Interface edits in a nanobody designed against a DUF2249 protein

The target is a DUF2249 domain-containing protein from Pseudomonadota.

Target sequence: MKLRRILDVSQLEPCEPLERVLATLPTLQPGEYLQVLHRMEPHLLYPILTRTGYAWKTKSGQTTLIEIYIWRSDDHQAQLAVQTDAA

Starting nanobody sequence: ELQLVESGGGLVQAGGSLTVSCAASGRTLKDYLAGWSRQAPGKERELVAGIFPSGLTFYADSVKGRFTISRDNAKNTLYLQMNSLKPEDTAMYYCAAIDLDSGWVWISDDFTYWGQGTQVTVSG

This is the structural model for those sequences.
Amino acid sequence: MKLRRILDVSQLEPCEPLERVLATLPTLQPGEYLQVLHRMEPHLLYPILTRTGYAWKTKSGQTTLIEIYIWRSDDHQAQLAVQTDAA
Amino acid sequence: ELQLVESGGGLVQAGGSLTVSCAASGRTLKDYLAGWSRQAPGKERELVAGIFPSGLTFYADSVKGRFTISRDNAKNTLYLQMNSLKPEDTAMYYCAAIDLDSGWVWISDDFTYWGQGTQVTVSG
């Protein structure tokens, strides 16, 4: 079973990343999480995630890309996978 | 300048239905990420639903399955159809929008254009 789905929006036109993320999230299966890659940290995305039933962890590492890990708030399997993979 | 004016609020019994409308002027609403937020007395304003130019929609968990957002481009109008209303849905409902062309939509803290609100009260 594949637990990670990767969505790289770092090369998309500036208006596209938010819509692409929100179009992808409903397709997550039980136990899956989405890893979003972008050059900029989202701010409008976060309140939308909170209200639409998703949790997230943003990892700004030593690379030029910001990683946002997103999973359904009630999906404990996905949450555990993120805790392992985004440590 | 985009201007937003809500209408259609009122008093409705629990279990009932109501449609609120948002007339847009000054700009073409279809070029914006548009949505509805609501604020109950003593509570923070909360997102209810949004719609992209493409027609992609999203909903708060608390209203999913009961509310439907839609846009009529010919009338430059946004709608929120509310079914199976509950007392907890009582709030001032605000139409909101943010311009997608600037690229600010990803990094903005909130929607940038707001109407004055229309009151929805669910009794009983």

All structures and binding effects described here are computed, and none has been measured in a laboratory.

In trial 1, L56F/Y59K raises predicted affinity relative to the starting design. In the binder's CDR2, Phe56 lies against target Glu19, Leu22 and Ala23, as leucine does, and may cover this helix more fully. Binder Tyr59 grazes target Arg51 and Thr52, whereas lysine grazes only Thr52. Neither edit can be credited alone. Both enter the parent sequence, the best design so far, from which the next variant is made.

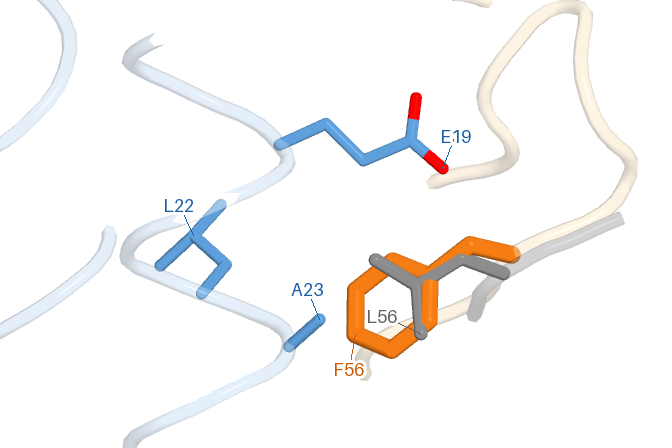
L56F beside target Glu19, Leu22 and Ala23, with the old side chain gray, the new one orange and target residues blue. Each close-up shows one of several predicted models, with close polar atoms joined by dashes; the text counts only contacts that most of the models share.

In trial 2, the binder carrying F52R is computed to bind far less favorably than the parent sequence. Phe52 of CDR2 rests on target Leu18, Glu19 and Leu22, but the arginine variant cannot be placed reliably. A charged side chain probably suits the two leucines poorly, despite the nearby glutamate. Phe52 stays.

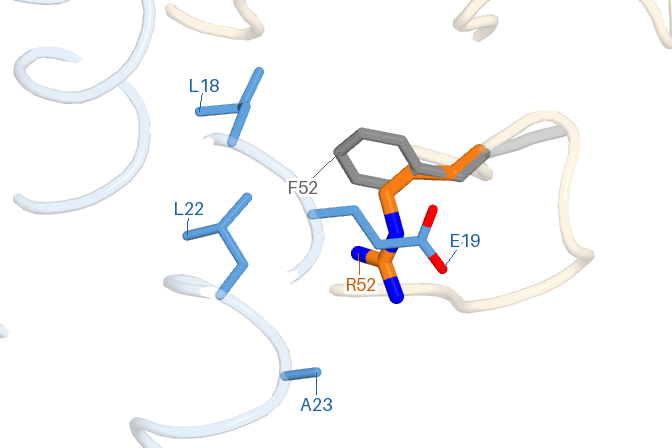
F52R overlaid on the parent pose, with target Leu18, Glu19, Leu22 and Ala23.

In trial 3, F52M/F58L/W106Y sharply weakens predicted engagement and is dropped. In the parent sequence, binder Phe58 spans target Leu22 and Ile48, while Trp106 of CDR3 meets target Pro14, Pro17, His38, Met40 and Pro42. With these rings and binder Phe52 all replaced, no dependable binding mode emerges, and the loss cannot be assigned to one edit.

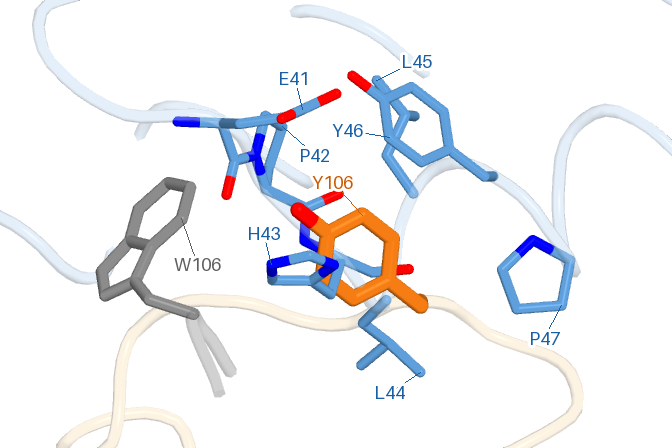
W106Y overlaid on the parent pose, with target residues Glu41 through Pro47.

In trial 4, variant F52L/I98V/L100G has far lower predicted affinity and is discarded. Besides removing the Phe52 ring, it shrinks two CDR3 residues: Ile98, which contacts target Leu44, and Leu100, which contacts target Cys15. Lost nonpolar surface is a plausible cause, although the variant's placement is too uncertain to show which loss matters.

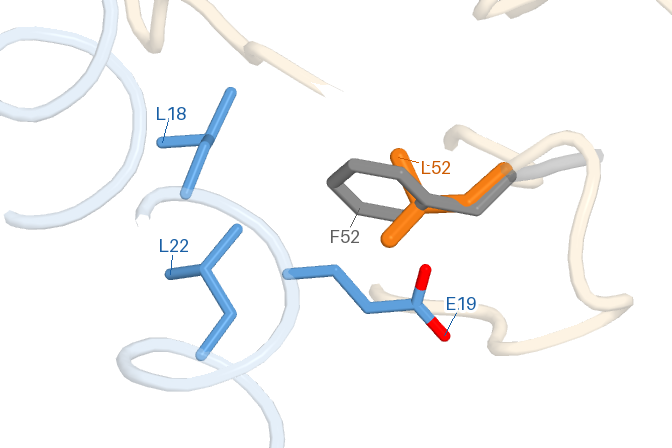
F52L overlaid on the parent pose, with target Leu18, Glu19 and Leu22.

In trial 5, predicted affinity falls steeply for F52I/F56L, and the parent sequence is kept. Both binder rings facing target Glu19 and Leu22 become aliphatic, leaving no well-defined complex. Because the starting design accommodates Leu56, suspicion falls mainly on Ile52, though the edit is not isolated.

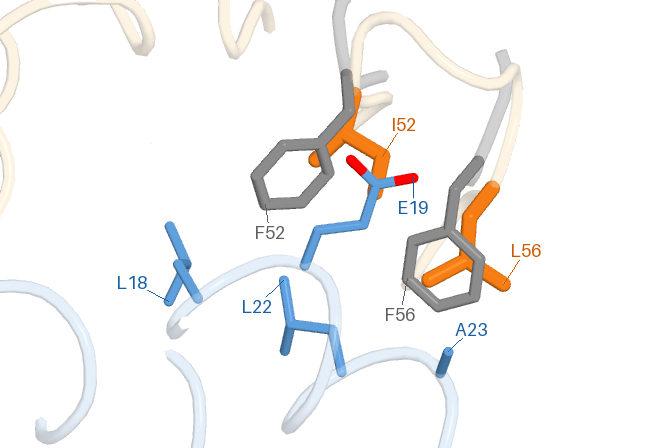
F52I/F56L with target Leu18, Glu19, Leu22 and Ala23.

In trial 6, the binder carrying F52W/W106Y/S108F is computed to bind much less favorably and is set aside. The edits enlarge the ring facing target Leu18 and Leu22, shrink the one facing target Met40, and add bulk at binder Ser108, whose backbone hydrogen-bonds to that of target Leu44. Crowding is possible, but there is no trustworthy model of the complex to confirm it.

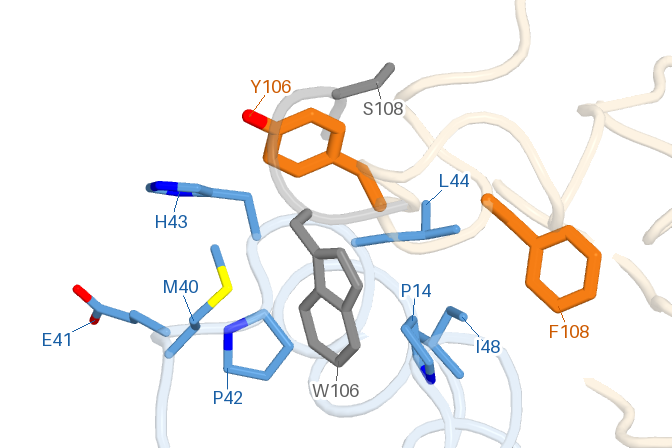
W106Y/S108F overlaid on the parent pose, with target Pro14, Met40 through Leu44, and Ile48.

In trial 7, the I107L variant's predicted engagement remains steady. Either isomer at this CDR3 position only brushes target His43, so the interface probably registers little difference. Ile107 is retained.

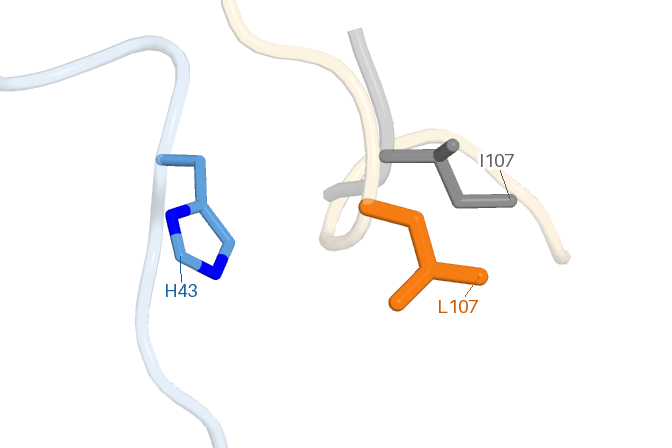
I107L beside target His43.

In trial 8, variant W106Y has higher predicted affinity and becomes the parent sequence. Tyrosine gives up tryptophan's contact with target Pro17 but keeps Pro14, His38, Met40 and Pro42, and adds a hydrogen bond to the Pro14 backbone. Neighboring binder Val105 gains contact with target Leu18 and backbone hydrogen bonds to target His43 and Leu44. The smaller, hydroxyl-bearing ring may let CDR3 settle more closely. This suggests that the losses in trials 3 and 6 stem from the accompanying edits.

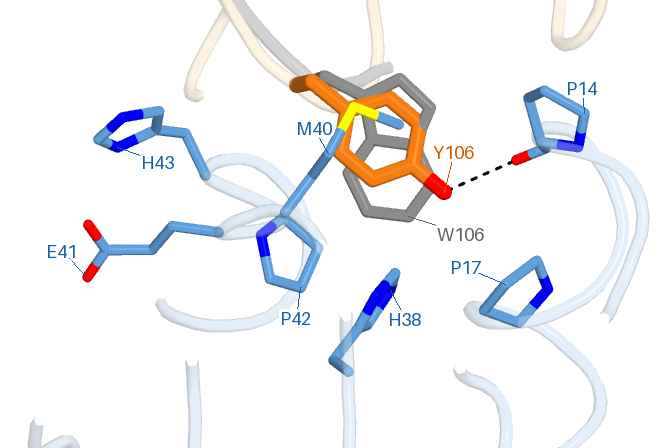
W106Y among target Pro14, Pro17, His38 and Met40 through His43.

In trial 9, predicted affinity rises for I98T/D101R/D109P, and all three CDR3 edits are carried forward. Binder Asp109 only skims target His43, Leu44 and Pro47, whereas proline sits against His43 and Pro47 and may also stiffen the loop. Thr98 loosens the contact with target Leu44, and Arg101, like the aspartate, hardly reaches target Cys15. Binder Val105 trades target Leu18 for Pro42. Position 109 offers the most visible explanation, but its contribution is not separated from the others.

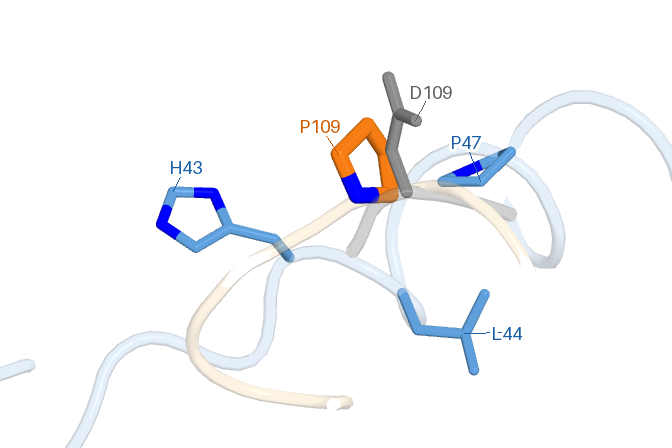
D109P with target His43, Leu44 and Pro47.

In trial 10, the binder carrying L100E is computed to bind far less favorably, so Leu100 remains. Glutamate still lies against target Cys15, but binder Val105 loses its contact with target Pro42. The likely cost is partial burial of a charge against a largely nonpolar residue, perhaps with some disturbance of CDR3.

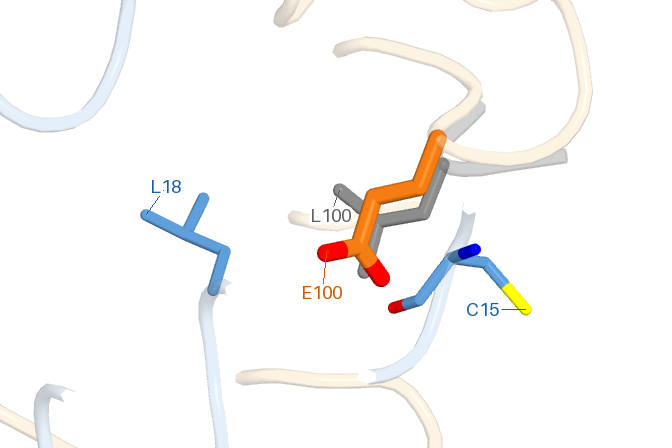
L100E with target Cys15 and Leu18.

In trial 11, P109V leaves predicted engagement about the same. Valine meets target His43 and Pro47 just as proline does, suggesting that a compact nonpolar side chain suffices without proline's ring. The parent sequence keeps Pro109.

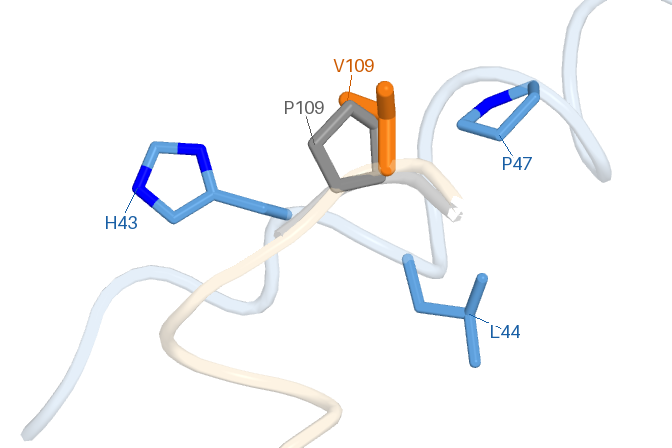
P109V with target His43, Leu44 and Pro47.

In trial 12, variant F56R/F58I has lower predicted affinity and is not adopted. Binder Arg56 forms a salt bridge with target Glu19 but loses Leu22, while binder Ile58 keeps target Leu22 and Ile48 but loses Thr52. Binder Val105 and Tyr106 also part from target Pro42 and Glu41, respectively. The new charge pair apparently does not make up for the lost aromatic packing, though the two edits cannot be weighed separately.

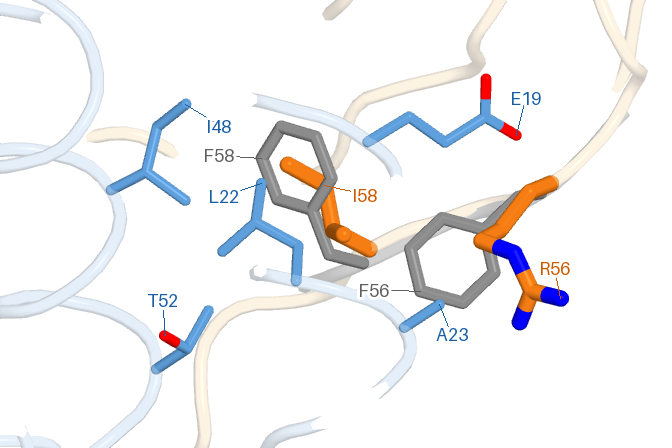
F56R/F58I with target Glu19, Leu22, Ala23, Ile48 and Thr52.

In trial 13, predicted affinity falls for V105Y/Y106W/I107D, and the parent sequence stands. Binder Tyr105 lacks valine's backbone hydrogen bonds to target His43 and Leu44. Binder Trp106 loses the bond to target Pro14 and the surrounding packing, merely grazing His43, and binder Asp107 makes no lasting contact. In CDR2, Phe58 loses target Thr52. Two adjacent enlargements and a new charge may together unseat this stretch of CDR3.

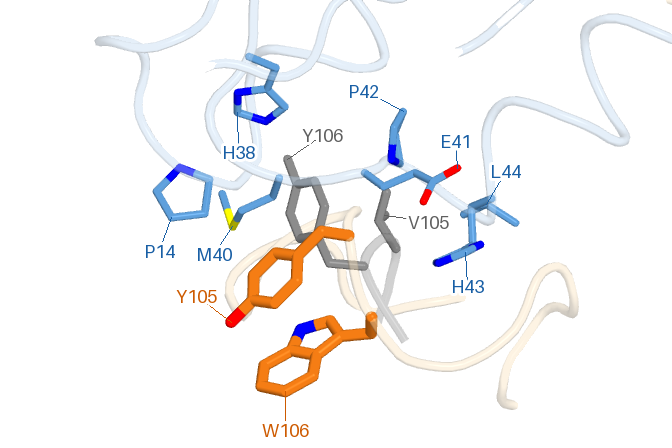
V105Y/Y106W with target Pro14, His38 and Met40 through Leu44.

In trial 14, the binder carrying D110G is computed to bind comparably to the parent sequence. With or without a side chain, this CDR3 position makes only marginal contact with target Leu44, so its charge seems to matter little. Asp110 is kept.

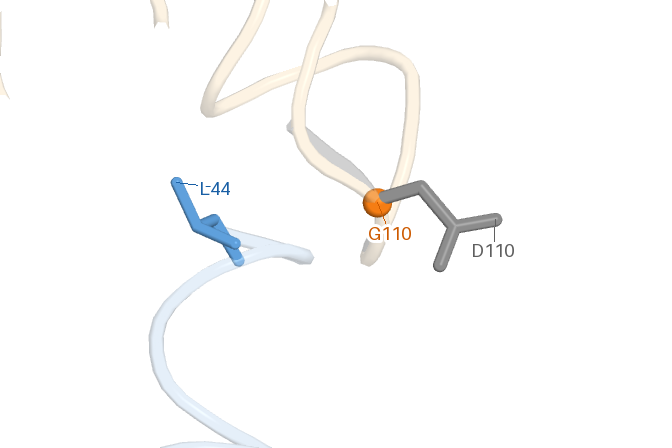
D110G beside target Leu44.

In trial 15, the S108Y variant's predicted engagement holds level, and Ser108 stays. Tyrosine only brushes target His43 and Leu44, the backbone hydrogen bond from position 108 to Leu44 disappears, and binder Phe58 loses target Thr52. The contacts do not explain why these losses are tolerated.

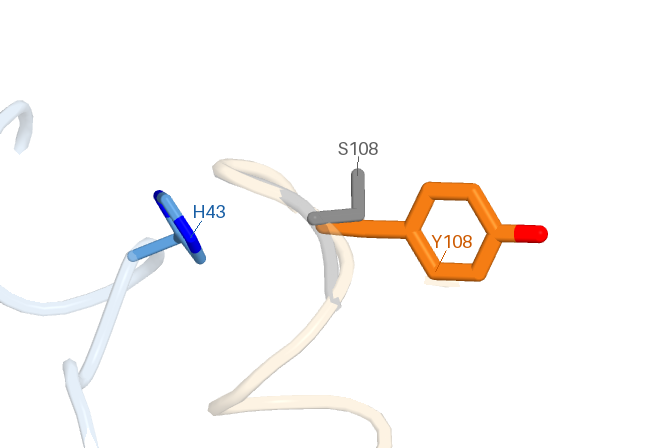
S108Y beside target His43.

In trial 16, variant K59P has predicted affinity similar to that of the parent sequence and is not carried forward. Lysine and proline both scarcely reach target Thr52, consistent with a peripheral position. Binder Phe58 again loses that threonine without evident cost.

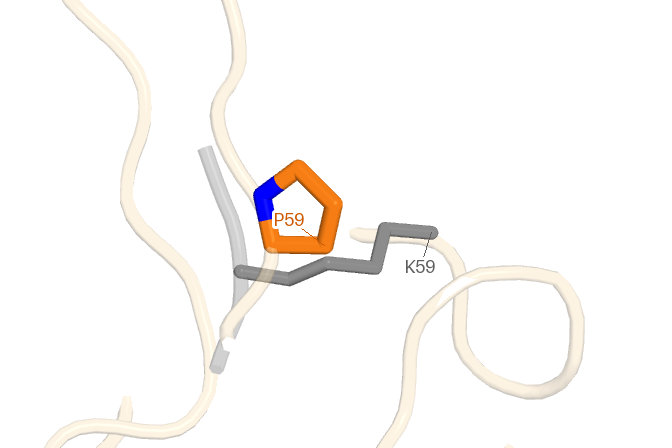
K59P in the binder, with no target residue near enough to be drawn.

The best design overall comes from trial 9. It carries L56F/Y59K/I98T/D101R/W106Y/D109P, has a confidently modelled interface, and is predicted to bind far better than the starting design.

Final sequence: ELQLVESGGGLVQAGGSLTVSCAASGRTLKDYLAGWSRQAPGKERELVAGIFPSGFTFKADSVKGRFTISRDNAKNTLYLQMNSLKPEDTAMYYCAATDLRSGWVYISPDFTYWGQGTQVTVSG

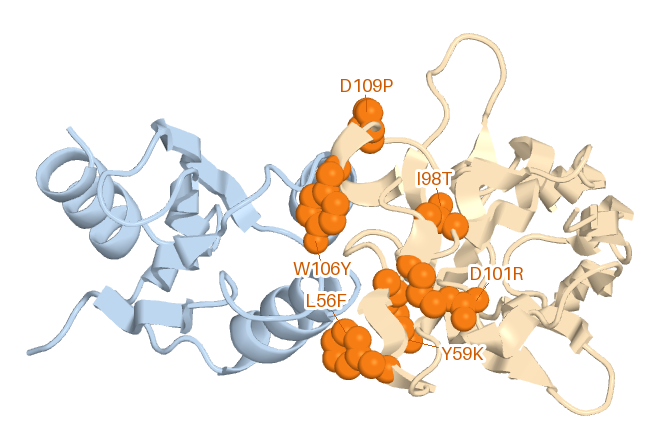
The final complex, with the target pale blue, the binder pale orange and side chains that differ from the start as orange spheres.

Against the target helix bearing Leu18, Glu19 and Leu22, the predictions favor phenylalanines at binder positions 52, 56 and 58, the last also reaching target Ile48. Every variant lacking Phe52 fares far worse, although only arginine is tested alone. In CDR3, they favor nonpolar Leu100 on target Cys15, Val105 paired through its backbone with target His43 and Leu44, Tyr106 hydrogen-bonded to target Pro14, and proline or valine at 109 against target His43 and Pro47.

Unedited residues complete the modelled interface, so their importance is untested. Binder Ser54 hydrogen-bonds to target Glu19, and framework Glu46, Leu47, Ala60 and Asp61 surround target Arg51, with Glu46 forming a salt bridge. Binder positions 59, 107, 108 and 110 tolerate the single edits tried, without predicted gain. The predictions argue against replacing Phe52, placing an acidic residue at 100, removing the rings at 56 and 58 together, and combining added bulk and charge across 105 to 107.